The binder covers a patch of a Methylobacterium DUF2493 domain-containing protein where strand edges and glycine-containing loops form a largely nonpolar surface, bordered by charged residues on nearby helices. It is an 89-residue minibinder that meets this patch mainly through one helix. All structures and binding effects described here are computed predictions, and none is an experimental measurement.

Target sequence: MIIAVTGGRTFSERRLAFRSLDEVDVVLGGICGLVEGGASGLDTFAREWAVERGVPFETMPADWRRWGKAMAGRARNQDMLRRWRPFALVAFEGNEGTADMVERAGLARIPVIHATANGLVMPASLQ

Starting binder sequence: MREQRLDLGKGKIVRIRPVDDDTVEVELRKPDGSRLIARYDLRTGIVEVPVPSSGRIVRVRSRPLDRSDASRMQVLFAVWPAFRAAIAA

A model of the two together, with the target as the first chain:
């Protein structure tokens, strides 16, 4: 399954990110590709997870030159979902950018798995 | 598409080589020197990987790709499930 990830630029719980992605890998029957936005925090941990587990990944940074700071994150989020059409979005704790990505996934009918300190919250569409 | 090479780290090297207009071959070389070779039909999404230890062929249906717009990472993501299955076999 291809997954996209989203979470805060200040997300600091590396062990939680790794445990959550390991659990997603089991639950989905195998992650074949991970897409992340190249930011600090969660994006960095997701990329490190992919390298450590030998899972292919793609980094899609925001295009500040094209969109400016205010819009670049939103445009990248839309492009990420459109280009990769992930099977699920794995959402960690974050800010307005994370909330934007979750909303876009909902509009695109892409299931959202919430990764919390207490485990994965699976959407009804994946149950 | 031209032949392309990807270094996945940890001694894993991938080579992606077009075979014809609708077919690419993807070689995964593992750190121990062993190899897996996927044949991916971009039009149908079918991926086949021979398993050296058993002679069986792992077959997976992945997402079809537009040949004119396919990137090396899209190809790698599409064949990766068949590689995982072949390794587990």
């Amino acid at each position: 399954m291809i997954i996209a990830v989203t979470g805060g630029r200040t997300f600091s719980e590396r062990r939680l990110a790794f445990r959550s992605l390991d659990e997603v890998d089991v639950v989905l029957g195998g992650i074949c590709g991970l897409v992340e936005g190249g930011a600090s925090g969660l994006d960095t941990f997701a990329r490190e997870w992919a390298v450590e587990r030998g899972v292919p990944f793609e980094t899609m940074p925001a295009d500040w030159r094209r969109w400016g700071k205010a819009m670049a994150g939103r445009a990248r989020n839309q492009d990420m979902l459109r280009r990769w059409r992930p099977f699920a979005l794995v959402a960690f704790e974050g800010n307005e950018g994370t909330a934007d990505m979750v909303e876009r996934a909902g509009l695109a009918r892409i299931p959202v798995i919430h990764a919390t300190a207490n485990g994965l919250v699976m959407p009804a569409s994946l149950q | 598409m031209r032949e392309q090479r990807l270094d996945l780290g940890k001694g894993k090297i991938v080579r992606i080589r077009p075979v014809d207009d609708d077919t690419v071959e993807v070689e995964l070389r593992k750190p121990d020197g062993s190899r897996l070779i996927a044949r991916y039909d971009l039009r149908t999404g079918i991926v086949e990987v021979p398993v050296p230890s058993s002679g069986r062929i792992v077959r997976v249906r992945s997402r079809p790709l537009d040949r004119s717009d396919a990137s090396r990472m899209q190809v790698l993501f599409a064949v990766w499930p068949a590689f995982r299955a072949a390794i587990a076999a």

Mutations are always in the binder. Each mutant is built on and compared with the reference, meaning the best design so far.

Q: Binder L76, in the helix, rests against target P56. What is the predicted net effect of L76V on binding?

A: A net gain, so L76V enters the reference. Valine keeps the P56 contact, and binder K12 now reaches target G54. The shorter side chain may let the binder settle closer.

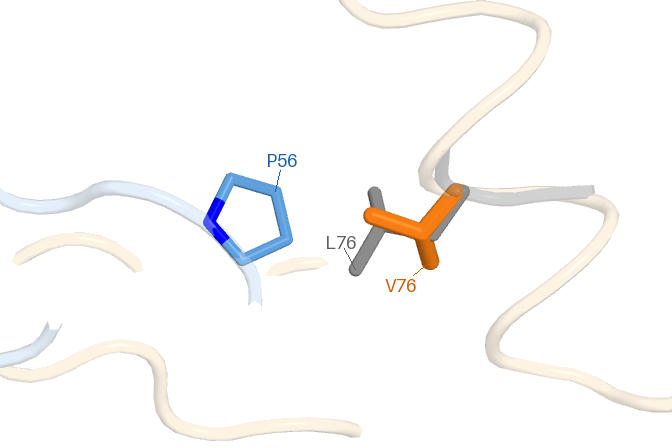
L76V beside target P56, with the old side chain in gray, the new one in orange and target residues in blue. These views use one predicted model apiece and draw its polar contacts as dashes; the text goes by what most predictions agree on, which may be fewer bonds.

Q: Binder F77, also in the helix, lies among target I2, G33, V35, P56, F57 and W84. Might F77V be expected to bind more poorly?

A: Yes, much poorer binding is expected. Valine reaches only target I2 and C32. The binder repositions, gaining a salt bridge from its R72 to target E58 but losing contacts with target E52, G54 and W84. Valine is probably too small to fill this nonpolar pocket.

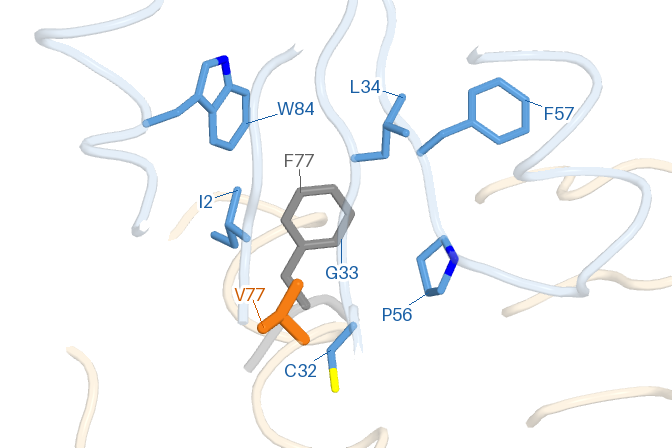
F77V with target I2, C32, P56, F57 and W84.

Q: Binder K10, in a loop, forms a salt bridge with target E52, while F77 occupies the pocket. True or false: with K10I and F77L, the binder is predicted to bind less well than the reference.

A: True, and by a wide margin. No reliable bound arrangement emerges. Isoleucine cannot pair with glutamate and leucine lacks the broad ring, but this mutant cannot separate the two effects.

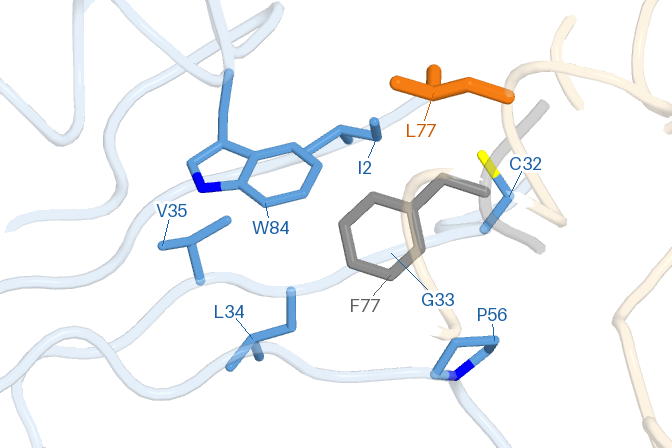
F77L with target I2, G33, V35, P56 and W84.

Q: Binder Q74, in the helix, touches target W84, and V76 touches target P56. Can you tell me whether Q74E with V76L improves or worsens predicted binding?

A: It worsens it. E74 keeps W84 and adds a salt bridge to target R83, while L76 still meets P56. The contacts do not explain the loss, although undoing the favorable L76V is a plausible cause.

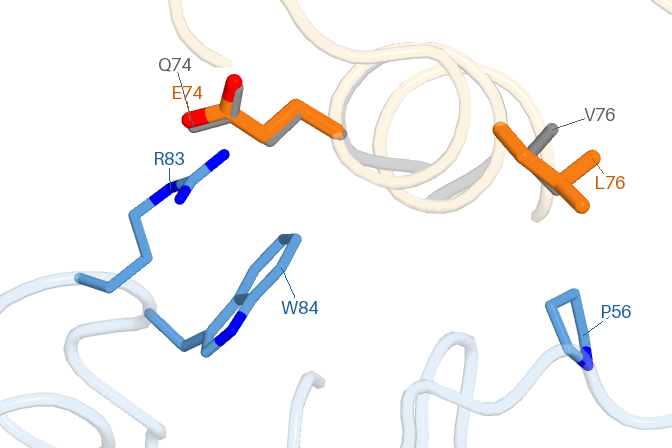
Q74E and V76L with target P56, R83 and W84.

Q: Binder L8, on the first strand, touches target P56. Binder R63, in a loop, hydrogen-bonds to the backbone of target W84 and R85, close to the like charge of R85. Were the binder to carry L8K and R63S, how would it fare?

A: Far worse than the reference, by prediction. S63 makes no lasting contact, and in a rearranged complex K8 lies against target E52, while binder K10 loses its salt bridge there. Lost nonpolar packing and lost hydrogen bonds could both contribute.

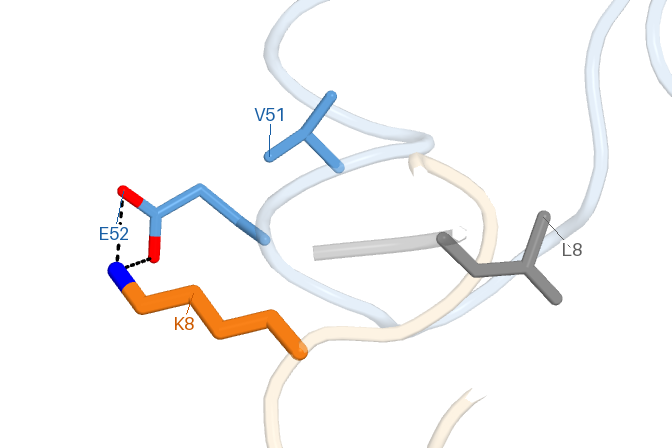
L8K near target V51 and E52, with the old binder laid onto the new pose.

Q: I only have budget for mutants that improve predicted binding. Does F77K, replacing the ring that sits between target I2, P56 and W84, qualify?

A: It doesn't; predicted binding falls sharply, and the binder finds no dependable placement. Burying a charged amine among nonpolar groups is probably too costly.

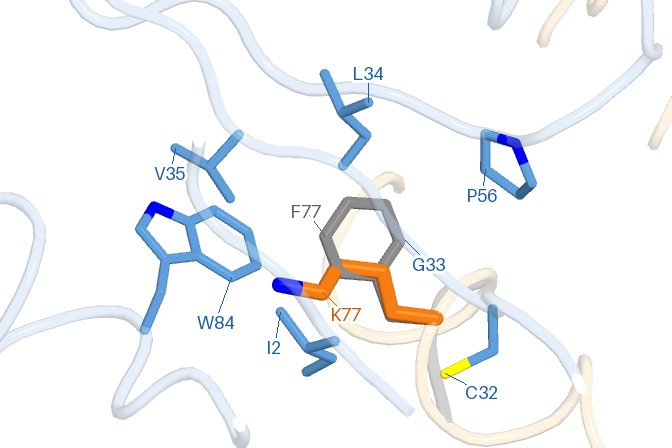
F77K near target I2, V35, P56 and W84, laid onto the earlier design's pose.

Q: What is the predicted net effect of F77L alone, at that same pocket-facing position?

A: A large net loss, again without a credible complex. F77L is therefore damaging even with binder K10 intact. Nonpolar character seems insufficient here, and branched leucine may lack the reach or shape of the flat ring.

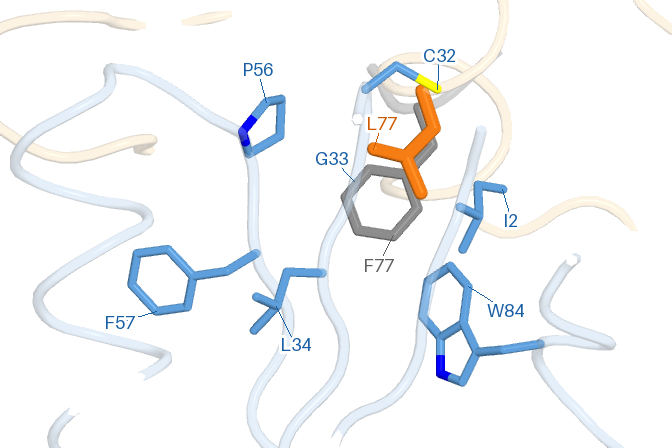
F77L with target I2, G33, P56, F57 and W84.

Q: In the binder helix, M73 lies along target P56, F57 and E58, and W80 covers target C32 and P56. Might M73F with W80V be expected to bind more poorly?

A: Yes, far poorer binding is expected, and the binder's position becomes uncertain. A rigid ring at 73 may crowd the target strand, or valine may leave a gap at 80; neither change is tested alone.

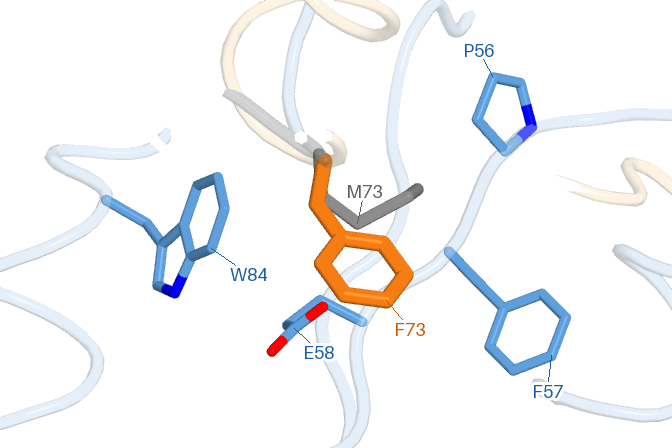
M73F near target P56, F57, E58 and W84, laid onto the earlier design's pose.

Q: Binder Q74 touches target W84, and W80 spans target C32 and P56. True or false: with Q74R and W80I, predicted binding falls below that of the reference.

A: True, it falls far below, with no trustworthy docking. Arginine would bring positive charge near target R83, and isoleucine offers much less surface than tryptophan. Either could be responsible.

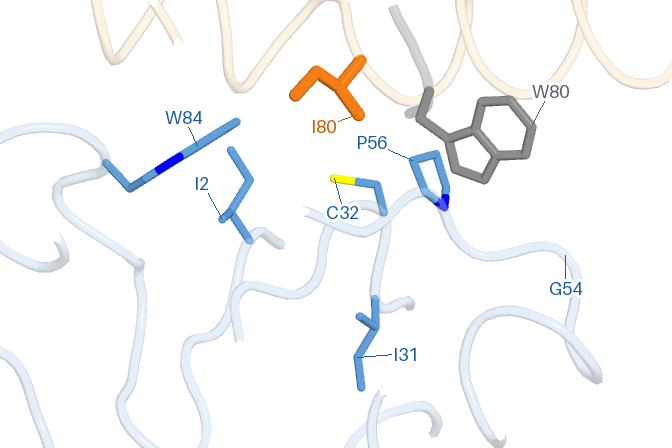
W80I with target I31, C32, G54 and P56.

Q: Binder F77 fills the pocket, and P81, a helical turn later, touches target C32. Can you tell me whether F77R with P81M improves or worsens predicted binding?

A: It worsens it greatly, leaving no well-defined complex. Like lysine, arginine probably suits the nonpolar pocket poorly. The share due to P81M is unknown.

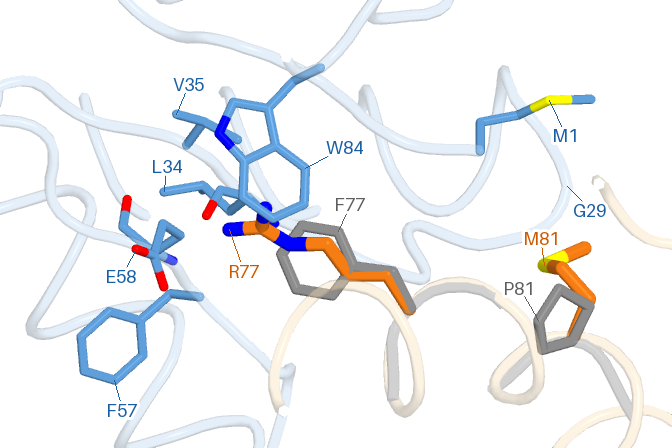
F77R and P81M near target V35, F57, E58 and W84, laid onto the earlier design's pose.

Q: Binder R84, in the helix, forms a salt bridge with target D25, touches target G30 and hydrogen-bonds to the backbone of target I31. Were the binder to carry R84K, along with F77M in the pocket, how would it fare?

A: Worse than the reference, by prediction, though less severely than the other mutants at 77. M77 keeps the pocket contacts except target V35, and K84 keeps only the D25 salt bridge. Flexible methionine may partly mimic the ring, while lysine lacks arginine's broad hydrogen-bonding tip.

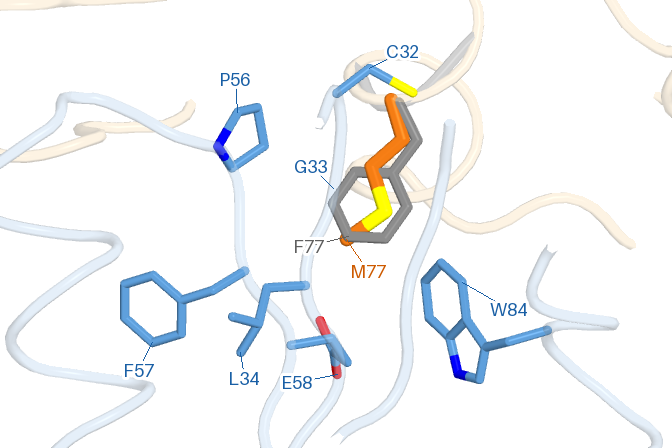
F77M with target G33, P56, F57 and W84.

Q: On the binder's strands, L8 touches target P56 and K12 touches target G54. My budget covers only predicted improvements. Does L8F with K12M qualify?

A: It qualifies; predicted binding goes up, and both mutations join the reference. F8 reaches target F57 as well as P56, and M12 keeps G54. Binder F77 also gains target E58, and binder R84 gains target C32. More nonpolar coverage may explain the gain, though neither mutation can be credited alone.

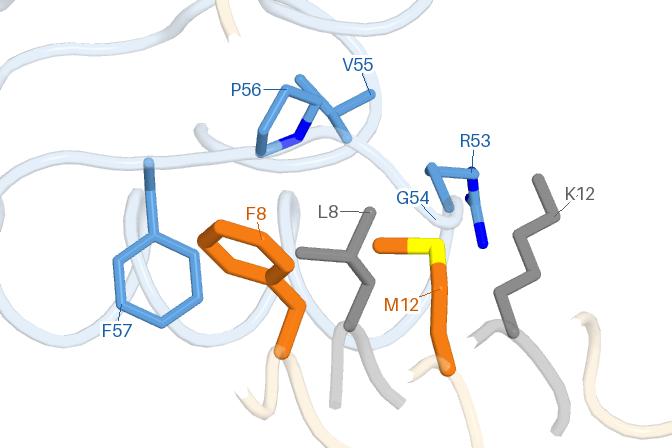
L8F and K12M with target G54, V55, P56 and F57.

Q: Binder S71, in the loop before the helix, only grazes target R83 and W84, while Q74 leans on W84. What is the predicted net effect of S71D with Q74E?

A: A net gain, and both are carried forward. D71 and E74 each form a salt bridge with target R83, and E74 keeps W84. Charge complementarity is the likely reason. This suggests that V76L caused the earlier loss alongside Q74E, although the separate value of E74 remains unknown.

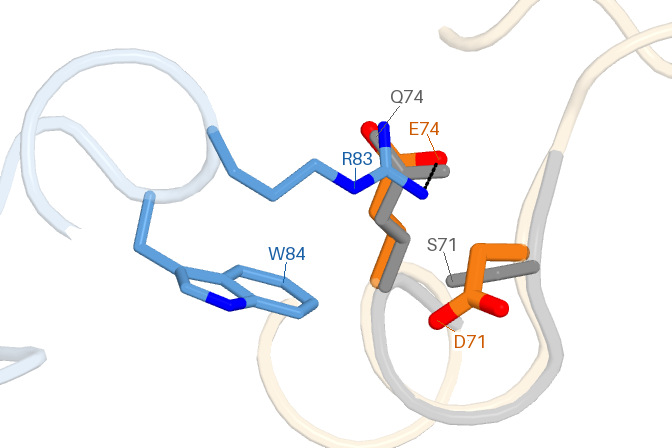
S71D and Q74E with target R83 and W84.

Q: Binder D71 now pairs with target R83, and M73 touches target E58 and W84. Might D71H with M73Q be expected to bind more poorly?

A: Yes, much poorer binding is expected. Both residues meet a different part of the target: H71 touches L107, while Q73 hydrogen-bonds to E103 and touches R104. These contacts apparently cannot replace the salt bridge and methionine packing.

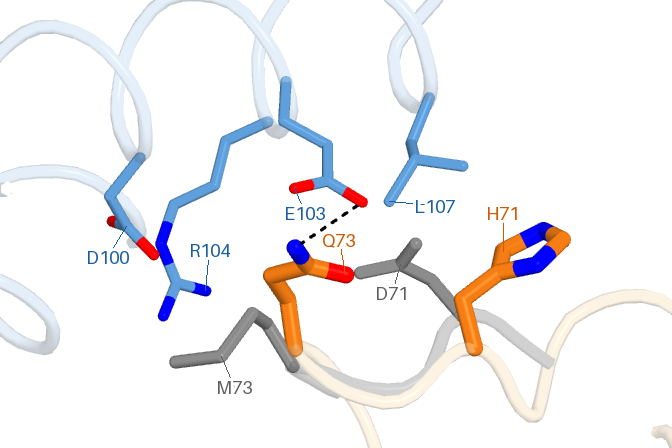
D71H and M73Q near target E103, R104 and L107, with the old binder laid onto the new pose.

Q: Binder M73 sits against target E58 and W84, and V76 against target P56. True or false: with M73R and V76A, the binder is predicted to bind less well.

A: True, far less well. The binder moves, placing R73 by target C32 and P56 with a hydrogen bond to the backbone of target G54. A76 has no stable partner, and binder F8, K10 and M12 all lose contacts. Alanine may be too short, or arginine a poor fit for methionine's place.

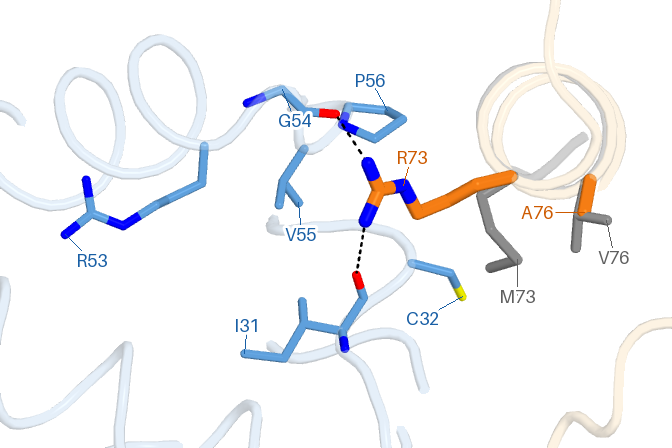
M73R and V76A near target C32, G54 and P56, with the old binder laid onto the new pose.

Q: Binder P81 nestles against target C32. Can you tell me whether P81T improves or worsens predicted binding?

A: It worsens it. Threonine hardly reaches C32, and binder R84 loses its contact with that cysteine too. Proline's compact ring may supply both packing and a local helix shape that positions R84.

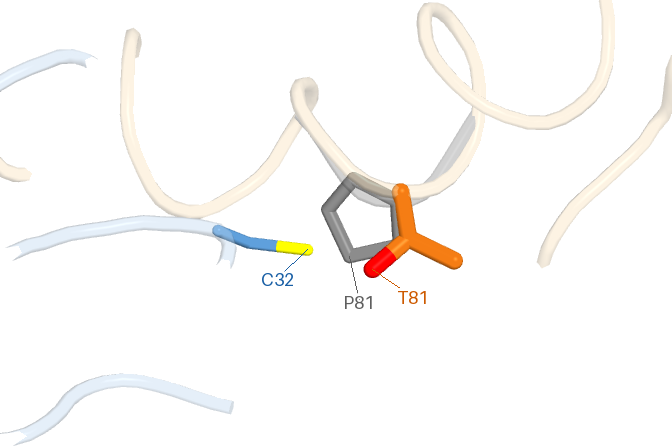
P81T beside target C32.

Q: Binder W80 covers target C32 and P56, while R84 pairs with target D25 and touches target G30 and C32. Were the binder to carry W80G and R84H, how would it fare?

A: Far worse than the reference, by prediction. G80 only brushes C32. H84 keeps G30 and hydrogen-bonds to the backbone of target G29, but the salt bridge is gone. Losing both a large ring and a charge pair probably explains the drop, and glycine may also loosen the helix.

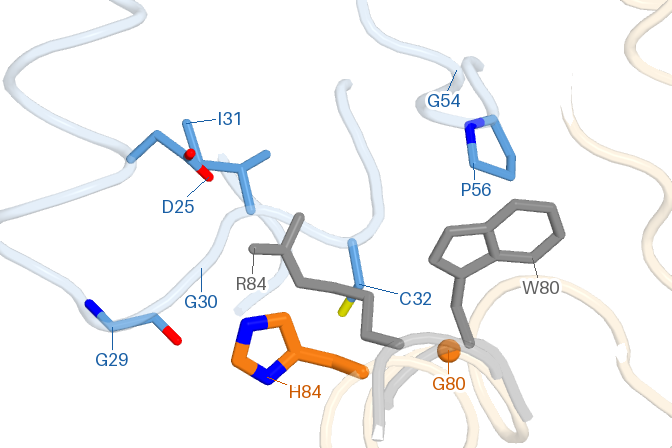
W80G and R84H with target D25, G29, G30, C32 and P56.

The best design overall carries L8F, K12M, S71D, Q74E and L76V. It is predicted to bind far better than the starting binder, with a confidently modelled interface.

Final binder sequence: MREQRLDFGKGMIVRIRPVDDDTVEVELRKPDGSRLIARYDLRTGIVEVPVPSSGRIVRVRSRPLDRSDADRMEVVFAVWPAFRAAIAA

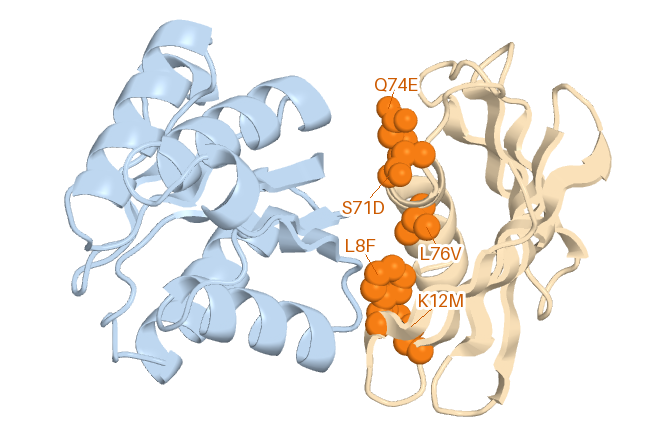
The whole final complex, with the target in pale blue, the binder in pale orange and side chains that differ from the start as orange spheres.

The predictions favor a nonpolar center built around binder F77, which fills the pocket formed by target I2, G33, V35, P56, F57 and W84. Around it, they favor binder valine over leucine at 76 against target P56, proline at 81 against target C32, and the F8 and M12 pair along target G54 to F57. Binder M73 and W80 also appear worth keeping, though each was changed only alongside another residue.

At the rim, the predictions favor complementary charges: binder D71 and E74 for target R83, binder K10 for target E52, and binder R84 for target D25. They argue against smaller or charged side chains at binder position 77, against shrinking W80, and against trading away central packing for a new polar contact.